Designing a minibinder for bacterial pyridoxamine 5'-phosphate oxidase

Target sequence: MINEKLLEVMSNEGVVSIVSWNNEEAHVVNTWNSYLTVVGSDRVLIPAAGMRRTQKNVEINDKVKITLGSKEVMGHRNMGTGFLIEGTAKFVEAGTEFEMMKDKFPFLSRVLEITVISAKQTL

Starting binder sequence: MSEGEKEEAIALMRKMVRIVASGDGSKLGELMREYEKLKAISEIMADFFIAVPAQSRGDTEEEIMEDFRRLVAEQ

Modelled complex:
Amino acid sequence: MINEKLLEVMSNEGVVSIVSWNNEEAHVVNTWNSYLTVVGSDRVLIPAAGMRRTQKNVEINDKVKITLGSKEVMGHRNMGTGFLIEGTAKFVEAGTEFEMMKDKFPFLSRVLEITVISAKQTL
Amino acid sequence: MSEGEKEEAIALMRKMVRIVASGDGSKLGELMREYEKLKAISEIMADFFIAVPAQSRGDTEEEIMEDFRRLVAEQ
């Protein structure tokens, strides 16, 4: 469930880490908080340029872990907070949401769709 | 975009991708000059380059350039 605190984090620039894996190793790529587009209460769309290793991993096992944060957002006790998102990932190459994202981020070759299973505030 | 500009953009992107992959910090000035040339041709193509180093770790040069050529063809 994407709550108001997570939306607040997403509205401040920061780095997103996206973790995928195969049977041998984890793979990490990065994007920006400002690239994340929330749809409904449990989906996040991300413009992908490349991400070919990530895509290979997702085709084997669609589970991903994602972290992001912002020092500009008040956490539980102090300024600065972050989230651990667990979900499934799918690469999308066509459709209404692809076209909407292509208009926002013309450089993309695909859209990475995250379906959120859990989102936990970590600070 | 002219065909000449498209060809120049492809050459610039390949060179920039190779500089990044090399990890050779002495080429940072060259990288910045090539980026400014690419941006002058197309901000969309320059935005592609901004995303690639973070998103494409582990991808081959050929995979990156295939994606970029598709972007160029759209222009």

Every structure and binding outcome described here is predicted by computation, and none comes from an experiment.

Trial 1. Does predicted binding rise after I44→M + R57→Y in the starting binder? Result: No, it falls. Binder I44 rests against target P106 and F107, while the backbone of loop residue R57 hydrogen-bonds to target H27. The variant cannot be placed reliably on the target, so what the new side chains do is unknown. The starting design is kept.

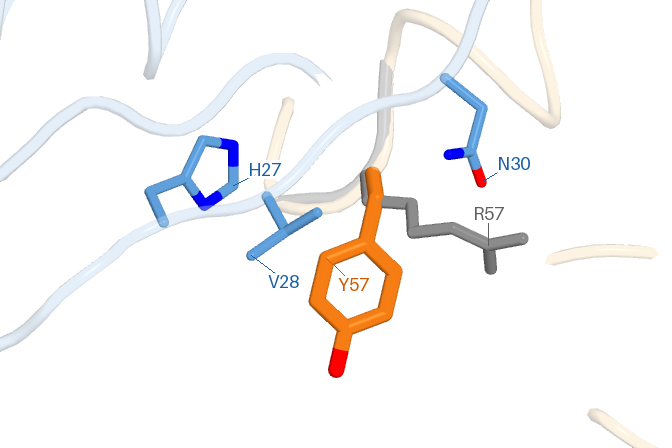
Binder R57→Y beside target H27, V28 and N30, with the old side chain gray, the new one orange and target residues blue, as in all close-ups. In every panel, a dashed line is a polar contact in that particular model; a bond that most other predictions lack is treated as absent in the text.

Trial 2. Is the F48→Y + G58→D variant predicted to gain or lose affinity? Result: It loses a great deal, and is dropped. Binder F48, in helix 3, lies against target A49, and loop residue G58 grazes target H27. No dependable bound structure emerges. The added hydroxyl may suit a nonpolar contact poorly, or the loop may need glycine's flexibility.

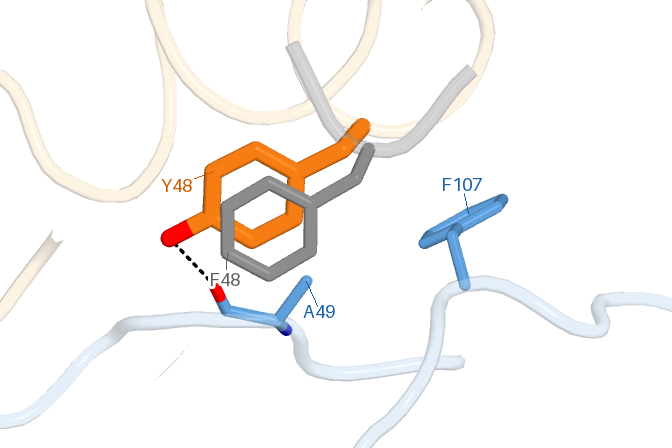
Binder F48→Y with target A49 and F107.

Trial 3. Where does D47→L + F48→D stand against the best design so far in modelled binding? Result: Behind it, so neither change stays. Binder L47 meets target F107 as the aspartate does, but D48 trades the contact with target A49 for one with F107. Hydrogen bonds from binder Q55, S56 and D67 to target T31, A49 and G50, respectively, disappear. A carboxylate is probably a poor substitute for a ring on this nonpolar patch.

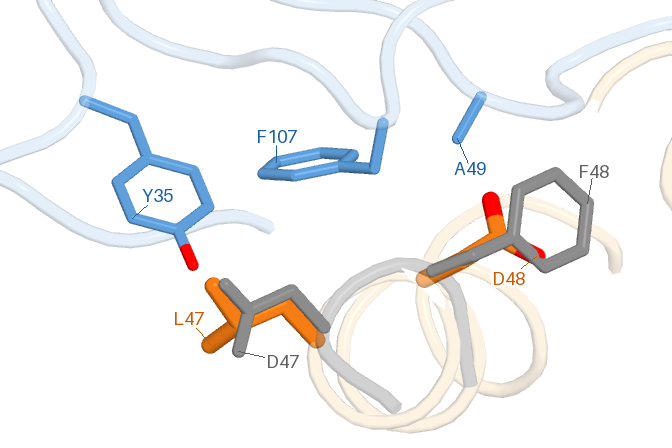
Binder D47→L + F48→D with target Y35, A49 and F107.

Trial 4. Is the predicted effect of I44→M + R57→T on affinity positive, negative or null? Result: Strongly negative, and the pair is discarded. The model is too uncertain to show whether the contacts with target P106, F107 and H27 survive. Trial 1 shares binder M44 and suffers less, suggesting that threonine fits position 57 worse than tyrosine in that setting.

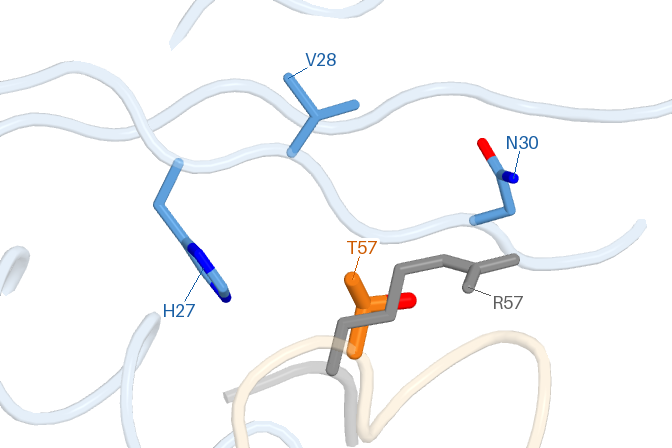
Binder R57→T with target H27, V28 and N30.

Trial 5. Does computed binding rise after D47→I + Q55→V? Result: No, it falls sharply, and the starting design stands. Binder D47 touches target F107, while Q55 hydrogen-bonds to target T31 and the backbone of P47, A49 and M51. The variant has no trustworthy placement. Valine lacks glutamine's reach and its amide, a plausible cause, although the change at 47 may contribute.

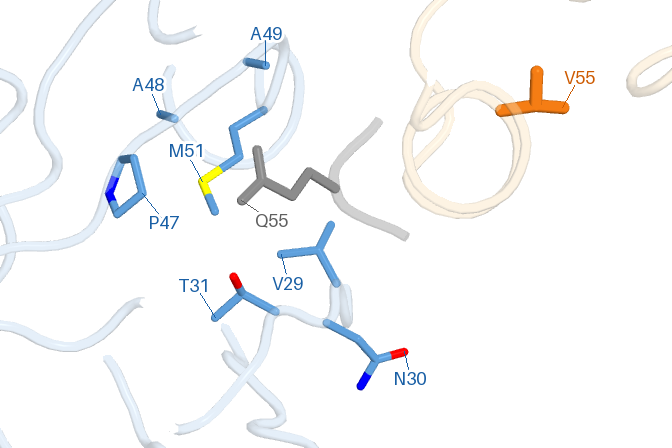
Binder Q55→V, overlaid on the earlier design's pose, with target residues including T31, P47, A49 and M51.

Trial 6. Is the D47→R + S56→V variant expected to gain or lose affinity? Result: It loses affinity and is set aside. Its position on the target is uncertain. Valine has no hydroxyl to offer where binder S56 hydrogen-bonds to the backbone of target A49, and arginine brings bulk and reversed charge to the position beside target F107. Either could matter.

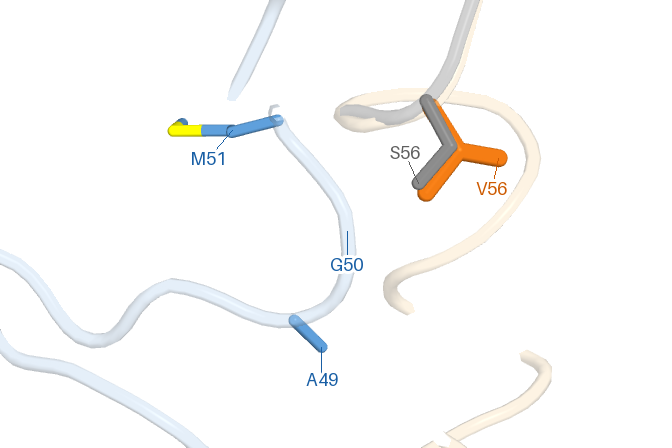
Binder S56→V with target A49, G50 and M51.

Trial 7. Where does I44→T + A54→P stand against the best design so far in predicted binding? Result: Ahead of it, and both changes are carried forward. Binder T44 still touches target P106 and F107, and P54 keeps alanine's contact and backbone hydrogen bond with target N30. Bonds from binder Q55, S56 and D59 to target T31, A49 and M51, respectively, are lost, so these contacts do not explain the gain. Proline may stiffen the end of helix 3 in a useful shape, but its effect is not isolated.

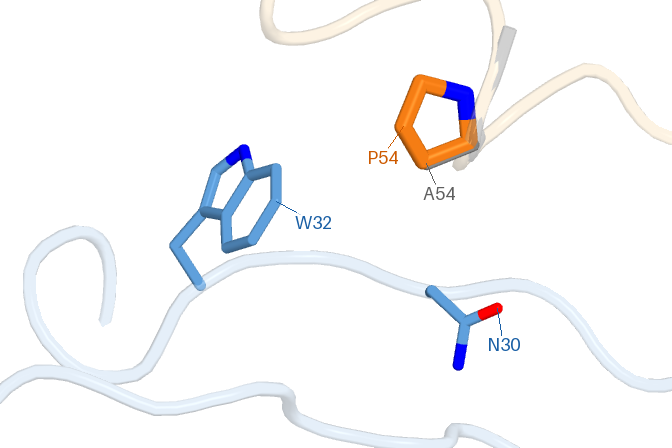
Binder A54→P with target N30 and W32.

Trial 8. Is the computed effect of M13→F + D47→E on affinity positive, negative or null? Result: Negative, so the trial 7 design stays. Binder E47 retains the contact with target F107 and adds a hydrogen bond to target Y35. Binder F48 also reaches target F107, and E63 gains a salt bridge to target K56. None of this accounts for the decline. Position 13 has no lasting target contact either way, though a ring there might disturb the binder's fold.

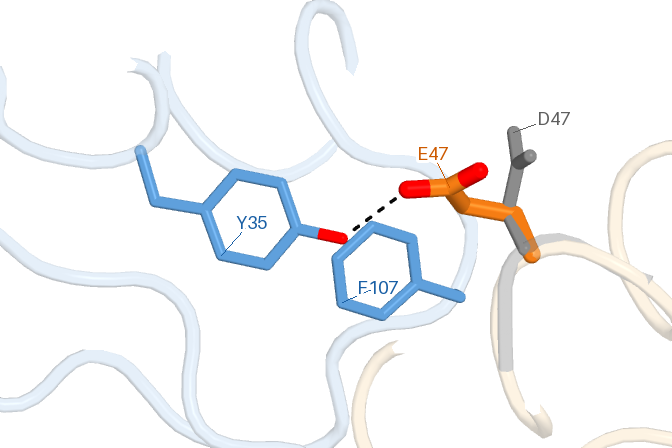
Binder D47→E with target Y35 and F107.

Trial 9. Does modelled binding rise after K39→E + T60→S? Result: Yes, it rises, and both changes are kept. Neither binder position has a persistent contact with the target, before or after. Elsewhere, the backbone of binder E63 gains a hydrogen bond to target R52. The benefit seems indirect, perhaps through an adjusted loop or a more negative binder facing a site rich in arginine and lysine.

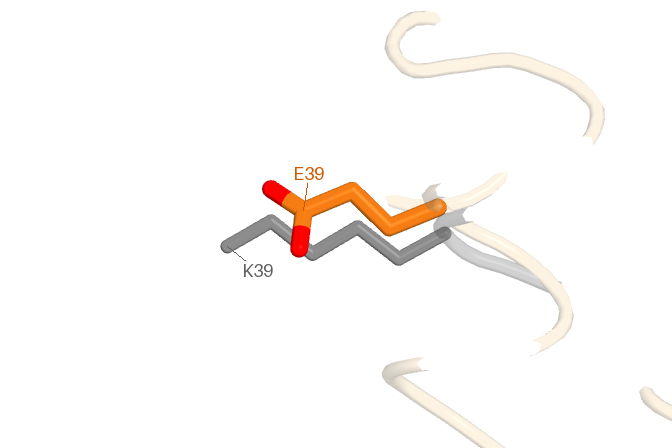
Binder K39→E, with no target residue near enough to be drawn.

Trial 10. Is the Q55→I + L71→I variant predicted to gain or lose affinity? Result: It loses heavily and is discarded. In the best design so far, binder Q55 hydrogen-bonds to the backbone of target N30, P47, A49, G50 and M51, and L71 in helix 4 leans on target F107. The variant yields no reliable complex. Isoleucine's side chain cannot form hydrogen bonds, which probably matters at 55.

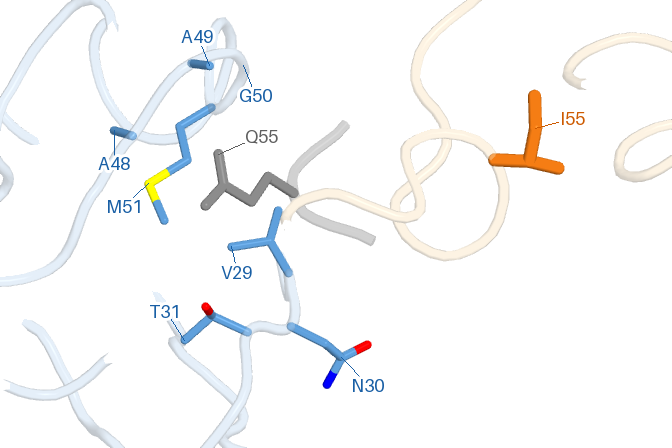
Binder Q55→I, overlaid on the earlier design's pose, with target residues including N30, A49, G50 and M51.

Trial 11. Where does Q55→M + E74→M stand against the best design so far in computed binding? Result: Far behind, so neither is kept. Binder M55 fits against target A48, A49 and M51 but retains only the hydrogen bond to target N30. Binder M74 touches target K102 without glutamate's salt bridge. Binder T44 and D47 also leave target F107, although F48 reaches it and S56 gains bonds to the target backbone. Nonpolar contact apparently cannot replace the lost polar interactions.

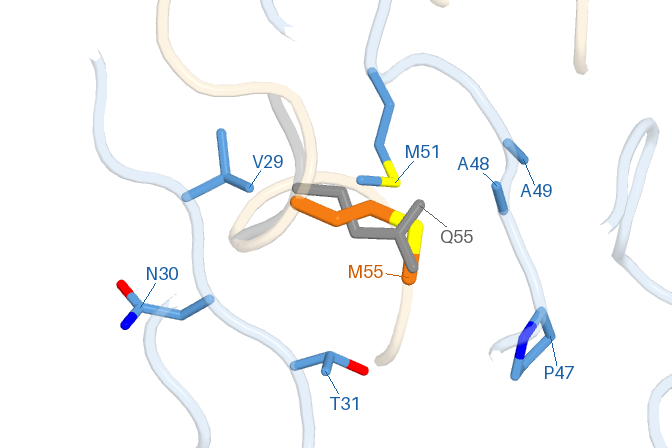
Binder Q55→M with target residues including N30, A48, A49 and M51.

Trial 12. Is the modelled effect of F48→Y + L71→V on affinity positive, negative or null? Result: Negative, and the trial 9 design stays. Binder Y48 touches target F107 as well as A49, while the shorter V71 meets target S109 instead of F107. Binder Q55 and S56 gain hydrogen bonds, but I50 loses its hold on target W32 and A51 parts from target Y35. The pattern suggests that helix 3 shifts unfavorably.

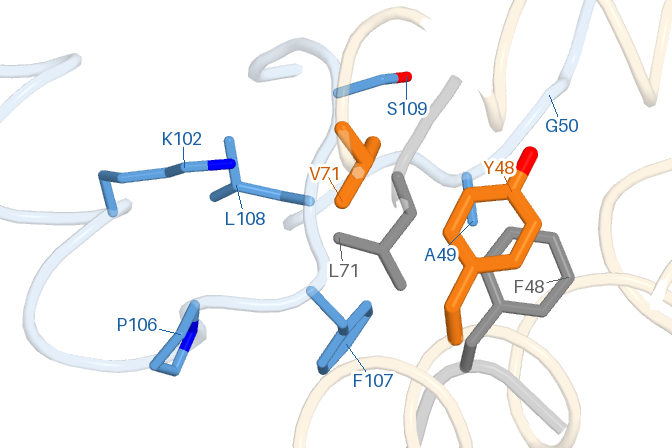
Binder F48→Y + L71→V with target residues including A49, F107 and S109.

Trial 13. Does predicted binding rise after Q55→T + L71→W? Result: No, it falls steeply, and both changes are dropped. The bound arrangement is unresolved. Threonine is polar but probably too short to reach the target backbone at P47, A49 and G50 as binder Q55 does. Tryptophan may also crowd the spot where binder L71 meets target F107.

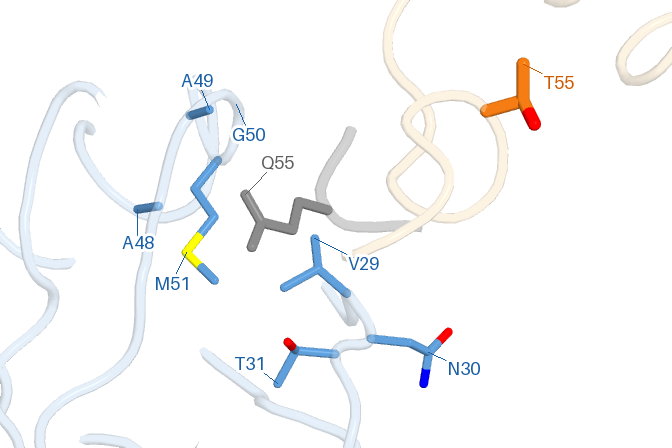
Binder Q55→T, overlaid on the earlier design's pose, with target residues including N30, A49, G50 and M51.

Trial 14. Is the A51→M + E74→I variant expected to gain or lose affinity? Result: It loses by a wide margin and is not kept. Binder A51 tucks its methyl group against target Y35 and F107, and E74 pairs with target K102. No convincing complex is found for the variant. Methionine may be too large beside those rings, and isoleucine cannot form a salt bridge.

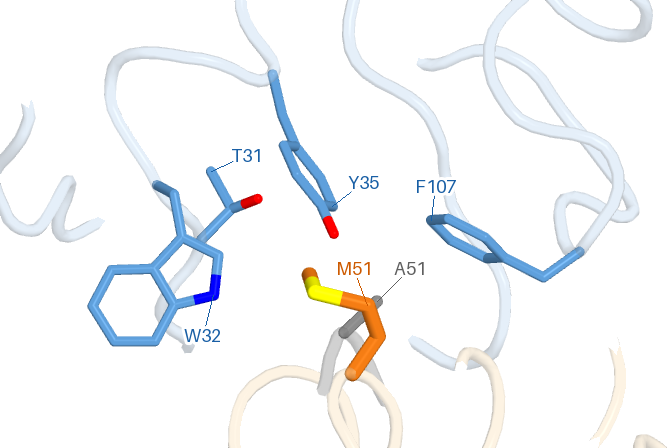
Binder A51→M with target T31, W32, Y35 and F107.

Trial 15. Where does T44→I + R57→P stand against the best design so far in modelled binding? Result: Far behind, so the pair is set aside. Restored to isoleucine, binder position 44 touches target P106 but no longer F107. Binder P57 gives up arginine's hydrogen bond to target N30 for a backbone bond to target H27 and contact with V29. Proline may strain the loop, though undoing part of trial 7 could also cost.

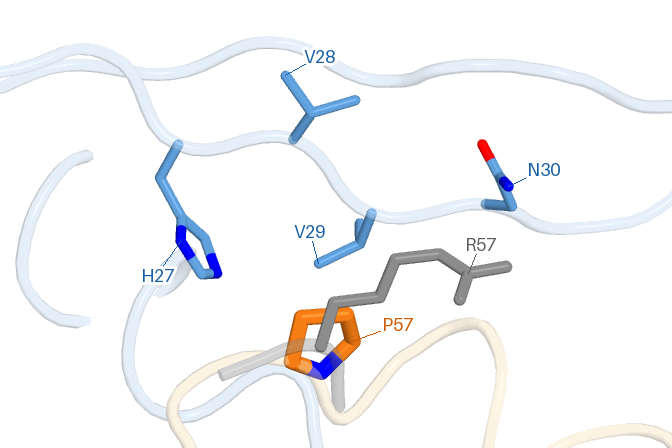
Binder R57→P with target H27, V28, V29 and N30.

Trial 16. Is the predicted effect of D47→E + P53→I on affinity positive, negative or null? Result: Positive, and both changes are carried forward. Binder position 47 stays against target F107, and 53 has no sustained target contact in either form. Binder P54 now meets target W32, Q55 bonds to target T31, and the R57 backbone bonds to target H27, while E63 and E66 lose polar links to target R52. Removing proline 53 may let its neighbors settle better. Since D47→E also appears in the losing trial 8, its own value is unclear.

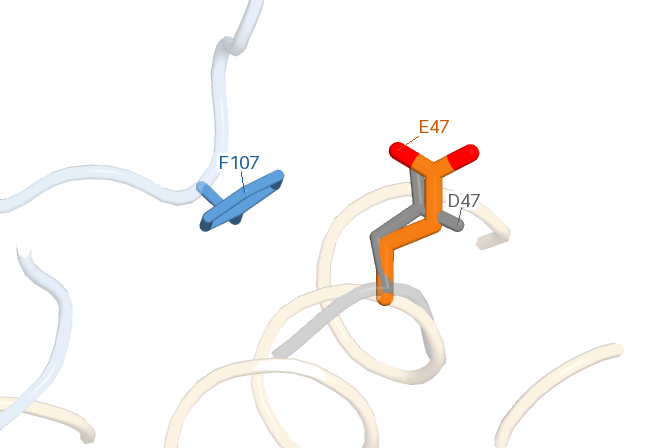
Binder D47→E with target F107.

Trial 17. Does computed binding rise after F48→S + E74→Q? Result: No, it falls, and the trial 16 design stays. Binder S48 loses the contact with target A49 and only brushes F107. Neutral Q74 skims target K102 and P106 with no salt bridge. Binder T44 and E47 also lift away from the target's P106–F107 patch, and new polar links to target R52 apparently do not compensate.

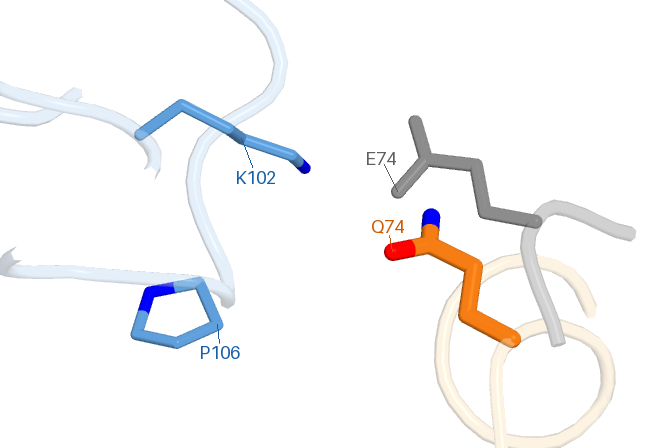
Binder E74→Q with target K102 and P106.

Trial 18. Is the A51→L + L71→W variant predicted to gain or lose affinity? Result: It loses greatly and is discarded. Binder L51 adds target P47 and A49 to alanine's contacts with Y35 and F107, and binder W71 touches target P106 as well as F107. The broader contact does not itself explain the loss. The larger side chains may overfill an already close fit.

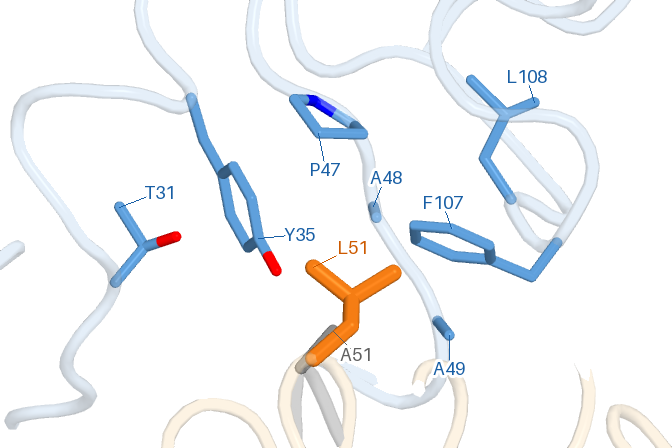
Binder A51→L with target residues including Y35, P47, A49 and F107.

The best design overall comes from trial 16 and carries K39→E + I44→T + D47→E + P53→I + A54→P + T60→S. It is predicted to bind far better than the start, with a confidently modelled interface.

Final binder sequence: MSEGEKEEAIALMRKMVRIVASGDGSKLGELMREYEKLEAISETMAEFFIAVIPQSRGDSEEEIMEDFRRLVAEQ

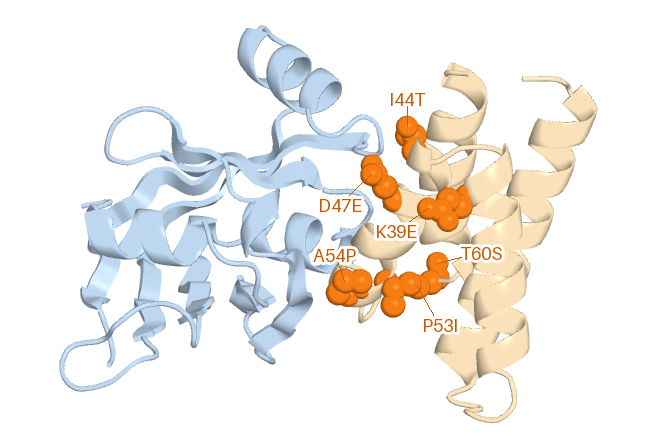
The whole final complex, with the target pale blue, the binder pale orange and side chains that differ from the start as orange spheres.

The predictions favor a binder with glutamine at 55, where a long side chain ending in an amide can bond to target T31 and the backbone of P47, A49 and G50. Around target A49, Y35, P106 and F107, they favor a close fit from binder T44, E47, aromatic F48, small A51 and medium-sized L71. Binder I50, P54 and R57 hold the target strand from H27 to W32, largely through backbone hydrogen bonds. Acidic side chains complete the interface: binder D59 bonds to the target backbone from M51 to R53, while E63, D67 and E74 pair with target K56, R52 and K102, respectively.

The predictions disfavor variants that replace binder Q55, F48, R57 or L71, enlarge A51, or remove the charge of E74, although paired changes leave each one's share uncertain. Extra contacts alone are a poor guide. What they favor is keeping those anchors while making modest substitutions around them, changing positions off the interface, and having proline at 54 rather than 53.